Interviewer: Which residue stands out at this site?

Designer: A tyrosine on a strand of the target, beside a helical surface that mixes hydrophobic and charged side chains. The target is a phage associated protein from Gammaproteobacteria, possibly just one domain of it. Every complex here is a model, and every binding outcome is a prediction drawn from those models.

Interviewer: The target sequence is: MANLTIEYGSLFRKEFANFPVKDQDAIVEFVEHIQNFGFTNLEGRNKSSDNVHKNDPHFAQKVKYARENHLWHYHIGILAFDLSKPFGDRTSEYVLHYQRVSDRVKIVDYSAHPPFNLPTASYLR

The starting nanobody, numbered sequentially rather than by an antibody scheme, is: QVQLQESGGGLVQAGGSLRLSCAASGSTSGADRLGWYRQAPGKQRELVAVILFGVTRYADSVKGRFTISRDNAKNTVYLQMDSLRPEDTAVYYCNAHISGGNPGTYWGQGTQVTVSS

Computed backbone of the complex, before any changes:
Amino acid sequence: MANLTIEYGSLFRKEFANFPVKDQDAIVEFVEHIQNFGFTNLEGRNKSSDNVHKNDPHFAQKVKYARENHLWHYHIGILAFDLSKPFGDRTSEYVLHYQRVSDRVKIVDYSAHPPFNLPTASYLR
Amino acid sequence: QVQLQESGGGLVQAGGSLRLSCAASGSTSGADRLGWYRQAPGKQRELVAVILFGVTRYADSVKGRFTISRDNAKNTVYLQMDSLRPEDTAVYYCNAHISGGNPGTYWGQGTQVTVSS
Repeated sequence: MANLTIEYGSLFRKEFANFPVKDQDAIVEFVEHIQNFGFTNLEGRNKSSDNVHKNDPHFAQKVKYARENHLWHYHIGILAFDLSKPFGDRTSEYVLHYQRVSDRVKIVDYSAHPPFNLPTASYLR
Repeated sequence: QVQLQESGGGLVQAGGSLRLSCAASGSTSGADRLGWYRQAPGKQRELVAVILFGVTRYADSVKGRFTISRDNAKNTVYLQMDSLRPEDTAVYYCNAHISGGNPGTYWGQGTQVTVSS
């Protein structure tokens, strides 16, 4: 059983009730998974958000912002996982954004990917 | 801090009903998440029902049969379990995750539910 402290951004808290039911379910499933297993055996691709594609027009700015804010993103299976990819590296149209420092995890937003956009600073509060 | 105590478990025939209660010894008003989990012998603990930011969600295996509710005045969370099946047999745990006030993750000691065929 993982020993994570899970927190939520204040805008994420306010917006959660308005998410589609399937998206709410996917988010709950992720939280359950990391509380039980940590980041082991995740189906989707899970990466530090400083892993920005070298051709991104905002490469340097995104790397700096992601590193300073400890940002990660998880391919959460919304709308579905791409099953042509292996378990643990499956992509999906939407990613869940979270901050990760030691054993603390703060869930802050989810958004389409592509494009690769990071949560704005207001979502990190 | 917060202490959680479950009650209402017991032996019931398939198709029957039980109501579980989880009494808290401290305020859960700052709880992000209040929920019920269960663990059958030889299995991992699994989510049954959760209230997350006021929104209820259920495991697929219990949708339509179980109802989670909360009485803030009594600091109590309930799980109404209807149309019980033998596969619902487990120890049921109450859980609270609180970000403010009394921060932390709190678990009850569990209550046994046994559904006979």

What does S99→H do in the binder's CDR3?

Designer: It ranks lower than the starting design. S99 only grazes the target's I6, E7 and R13, and with histidine the complex cannot be modelled reliably. The larger ring may not fit at this edge of the interface.

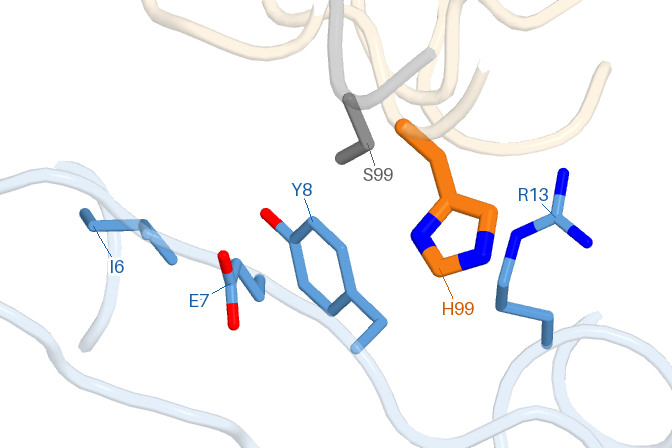
S99→H near target I6, E7, Y8 and R13, with the old side chain gray, the new one orange and target residues blue. The close-ups each come from a single predicted structure, whose polar contacts are dashed; some don't hold up in repeat predictions, and the text doesn't count them.

Interviewer: How about F53→W in CDR2?

Designer: That variant is predicted to bind more weakly. F53 nestles against the target's Y8, R13 and F16, where aromatic rings and an arginine's long stem suit a flat, nonpolar partner. Tryptophan is aromatic too, but may be too wide. Its placement is uncertain, so that remains an inference.

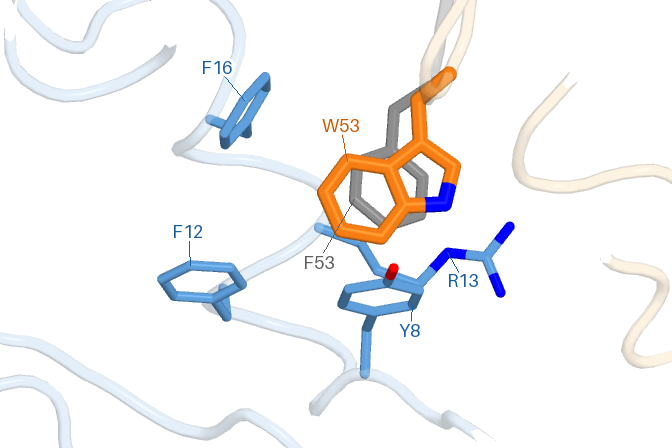
F53→W with target Y8, F12, R13 and F16.

Interviewer: And F53→R?

Designer: Predicted affinity is lower, and no dependable arrangement emerges. Arginine can stack on aromatic rings, but here it would replace a hydrophobic ring with a positive charge close to the target's R13, plausibly a poor exchange.

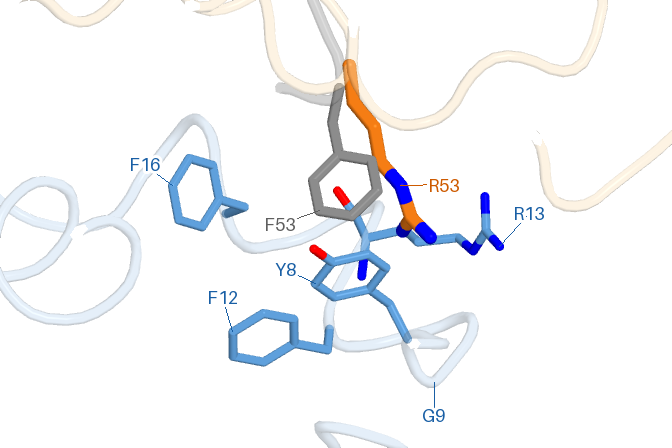
F53→R, laid onto the earlier design's pose, with target Y8, G9, F12, R13 and F16.

Interviewer: What happens with H97→I in CDR3?

Designer: It underperforms in silico. H97 rests against the target's I6 and hydrogen bonds to its backbone. An isoleucine side chain cannot form hydrogen bonds, which may explain the result, though the modelled complex is too uncertain to show it.

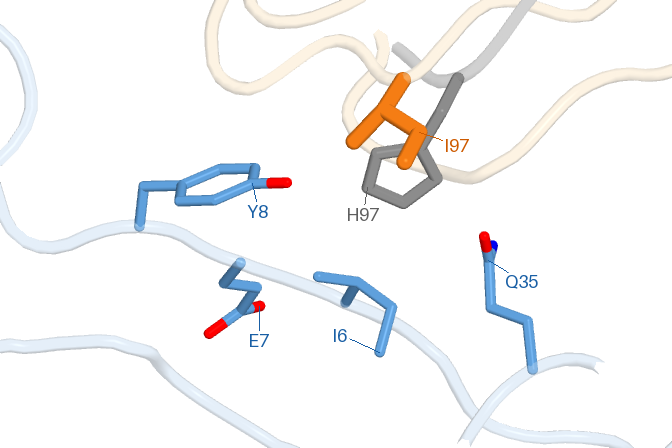
H97→I with target I6, E7, Y8 and Q35.

Interviewer: What about L52→V in CDR2?

Designer: The mutation is predicted to be harmful, so the starting sequence remains the working design. L52 lies against the target's Y8 and F16. Valine is hydrophobic but shorter, and probably reaches those rings less well. The variant has no trustworthy pose to check.

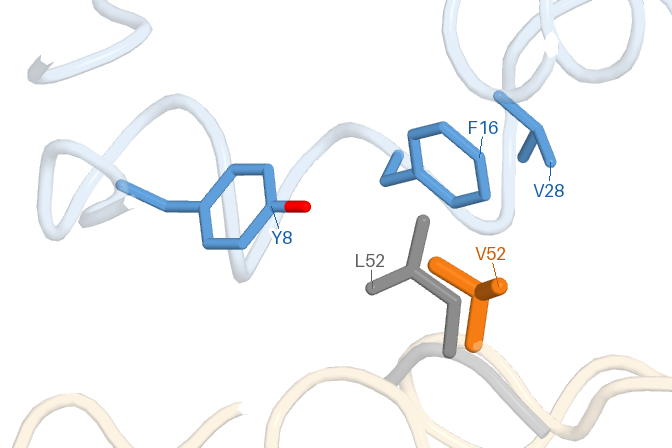
L52→V with target Y8, F16 and V28.

Interviewer: How does G54→D fare in the same loop?

Designer: It ranks higher and becomes the working design. Neither glycine nor aspartate keeps a steady contact with the target, so contacts don't explain the gain. An effect on the loop's shape or overall charge is possible.

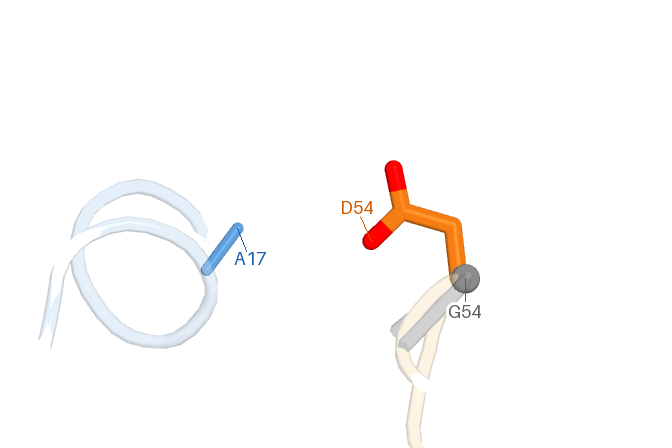
G54→D with target A17.

Interviewer: With D54 in place, what does V55→A do?

Designer: Predicted affinity is far lower. V55 covers F16 and A17 on a target helix, and with alanine the binder's position becomes uncertain. Removing two methyl groups probably leaves that hydrophobic surface poorly covered.

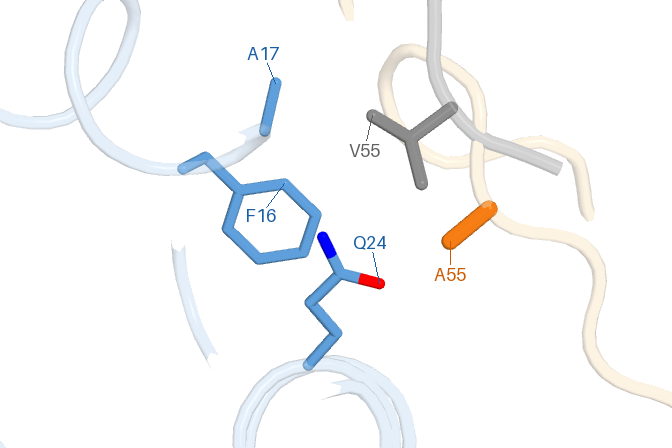
V55→A with target F16, A17 and Q24.

Interviewer: Back in CDR3, what about S99→L?

Designer: It ranks below the working design. The serine just brushes the target's I6, and leucine gives no reliable complex. Since a polar ring and a hydrophobic chain both do worse here, I suspect the shared problem is bulk.

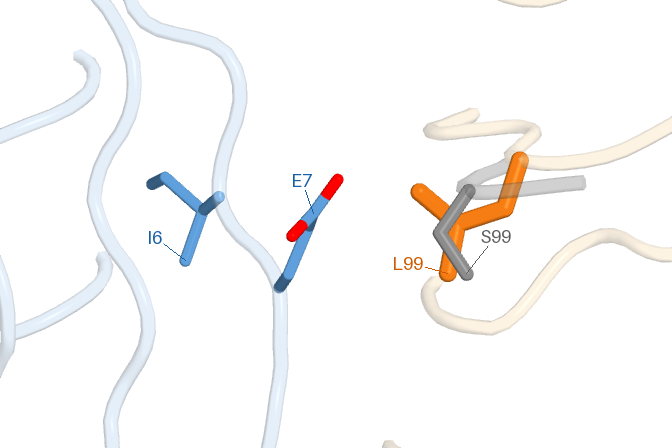
S99→L with target I6 and E7.

Interviewer: What comes of F53→Y?

Designer: The variant is predicted to bind much more weakly. Tyrosine adds only a hydroxyl to the ring that sits among the target's Y8, R13 and F16, yet the model no longer settles on a convincing pose. The hydroxyl may lack room or a hydrogen bonding partner.

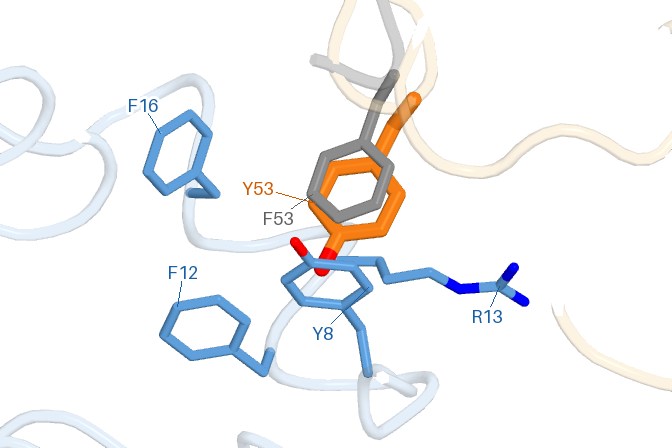
F53→Y with target Y8, F12, R13 and F16.

Interviewer: And H97→R?

Designer: It underperforms by a wide margin in silico. Histidine fits against the target's I6 and bonds to its backbone, while arginine cannot be placed with confidence. Arginine donates hydrogen bonds readily, so that ability alone seems insufficient. Its length or charge may be unwelcome beside this strand.

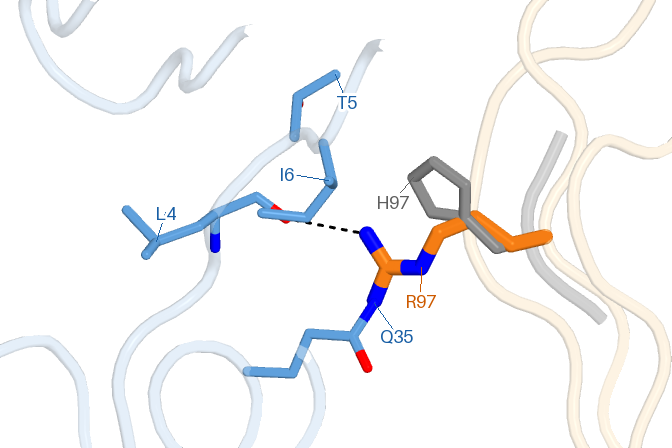
H97→R with target L4, T5, I6 and Q35.

Interviewer: What about H97→Q?

Designer: That is predicted to be helpful, and Q97 joins D54 in the working design. Glutamine stays against the target's I6 but hydrogen bonds to Y8 instead of the I6 backbone, so that particular backbone bond is dispensable. Taken with isoleucine and arginine, this suggests a preference for an uncharged polar side chain of about histidine's reach.

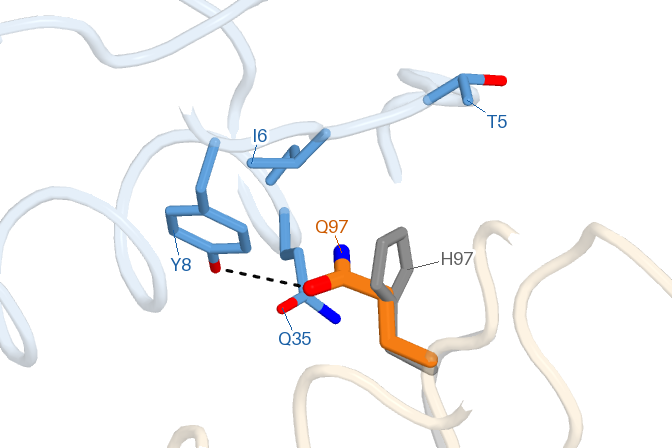
H97→Q with target T5, I6, Y8 and Q35.

Interviewer: What does R57→W do in CDR2?

Designer: It is predicted to be harmless, ranking about level, and is not carried forward. R57 leans on the target's Q24 and forms a salt bridge with D25. Tryptophan gives up that charge pair and lies against D25 and V28. The new surface contact may roughly repay the loss.

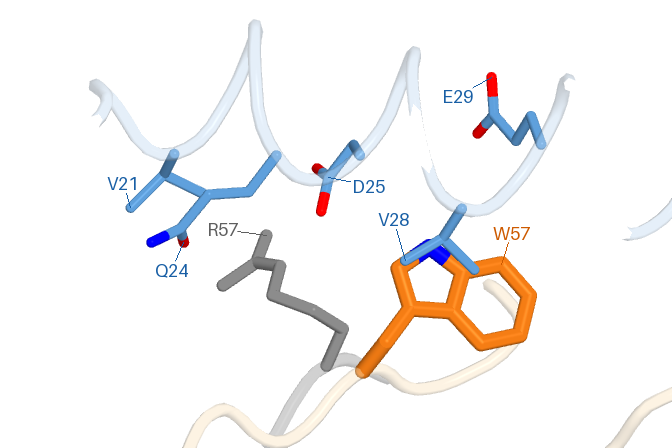
R57→W with target V21, Q24, D25, V28 and E29.

Interviewer: And D32→E in the binder's CDR1?

Designer: It ranks lower, so aspartate stays. Both acids touch the target's Y8 and form a salt bridge with R13, leaving no change in contacts to account for the drop. The longer, more flexible glutamate may pay more to hold the same arrangement.

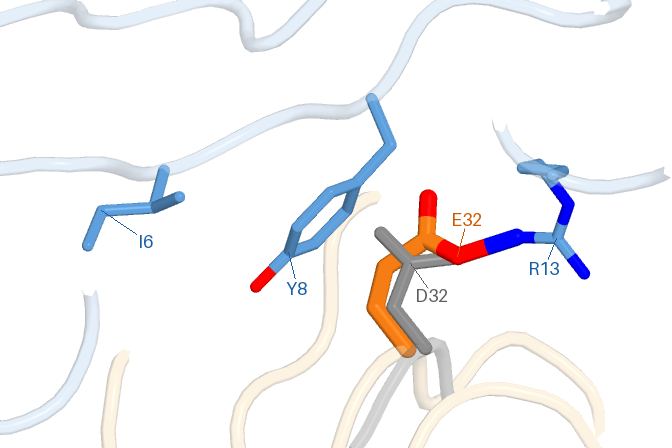
D32→E with target I6, Y8 and R13.

Interviewer: What happens next door with R33→W?

Designer: The variant is predicted to bind far more tightly and becomes the working design. R33 touches the target's V31, forms a salt bridge with E32 and hydrogen bonds to Q35. Tryptophan trades those polar links for a seat against V28, V31 and Q35, where the valines plausibly favor a broad hydrophobic ring.

Other contacts shift too. The binder's framework R45 gains hydrogen bonds to the target's N36, including through its backbone, and the binder's F53 now reaches target F12, while binder Y37 loses its packing against target E32. Some of the gain may therefore come from the whole nanobody settling differently.

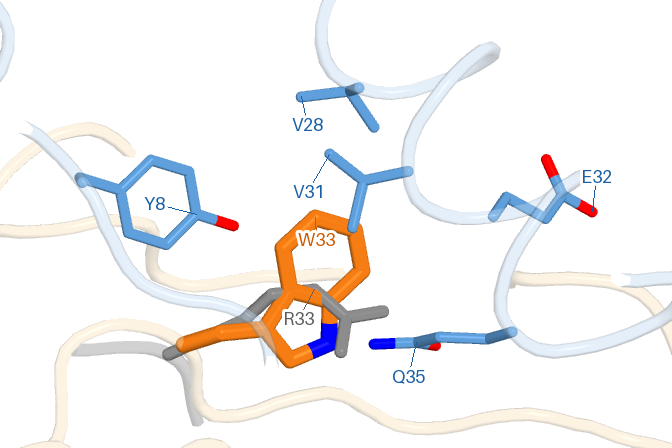
R33→W with target Y8, V28, V31, E32 and Q35.

Interviewer: With Q97 and W33 now present, how does F53→Y fare?

Designer: Predicted affinity is again far lower, and phenylalanine stays. F53 contacts the target's Y8, F12, R13 and F16, whereas tyrosine keeps Y8 and R13 but loses both phenylalanines. Elsewhere, the binder's D32 loses its salt bridge to R13, W33 comes away from Q35, and Q97 no longer rests on Y8. I infer that the hydroxyl fits poorly in this aromatic cluster and disturbs the surrounding interface.

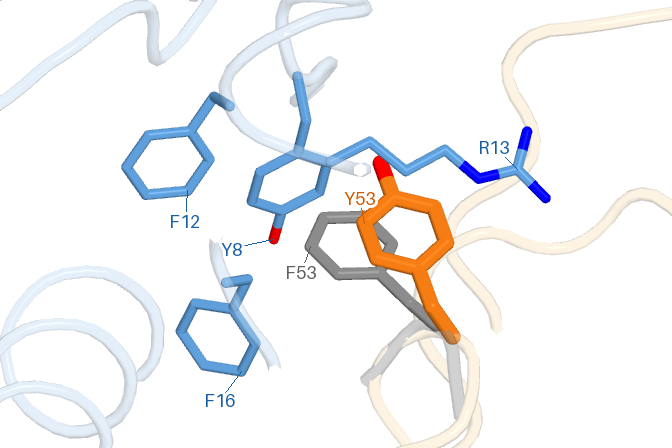
F53→Y in the W33 design, with target Y8, F12, R13 and F16.

Interviewer: Which design comes out best overall?

Designer: The one carrying G54→D, H97→Q and R33→W. It ranks far above the start, and its interface is predicted with confidence. Its sequence is: QVQLQESGGGLVQAGGSLRLSCAASGSTSGADWLGWYRQAPGKQRELVAVILFDVTRYADSVKGRFTISRDNAKNTVYLQMDSLRPEDTAVYYCNAQISGGNPGTYWGQGTQVTVSS

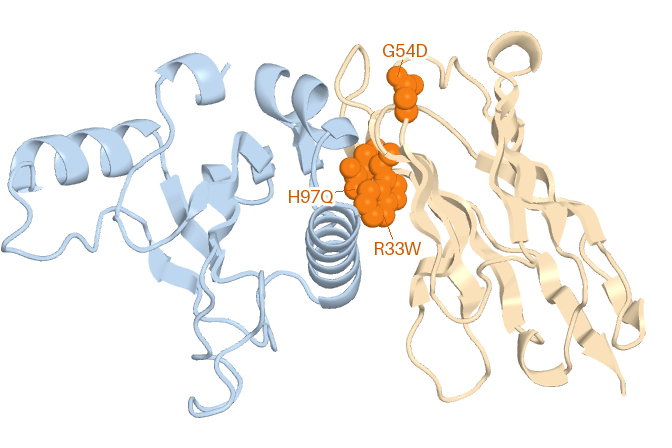
The whole final complex, with the target pale blue, the binder pale orange and the side chains that differ from the start as orange spheres.

Interviewer: So what does this target want from a binder?

Designer: The predictions favor closely fitted hydrophobic side chains over the target's Y8, F12, F16 and A17. In the binder, that means leucine at 52, phenylalanine at 53 and valine at 55. They also favor tryptophan at 33, against the target's V28, V31 and Q35.

Around that core, they favor aspartate at 32 to pair with target R13, and glutamine at 97 to meet I6 and Y8. Aspartate at 54 helps without a clear structural reason, and 57 accepts either arginine or tryptophan. The final model also has the binder's Y37 and N95 bonding to target Q35, R45 to N36, and T105 to N3 and L4, though no variant tests those positions.

The changes to avoid, on these predictions, are shrinking 52 or 55, putting tryptophan, arginine or tyrosine at 53, lengthening the acid at 32, using isoleucine or arginine at 97, and adding bulk at 99.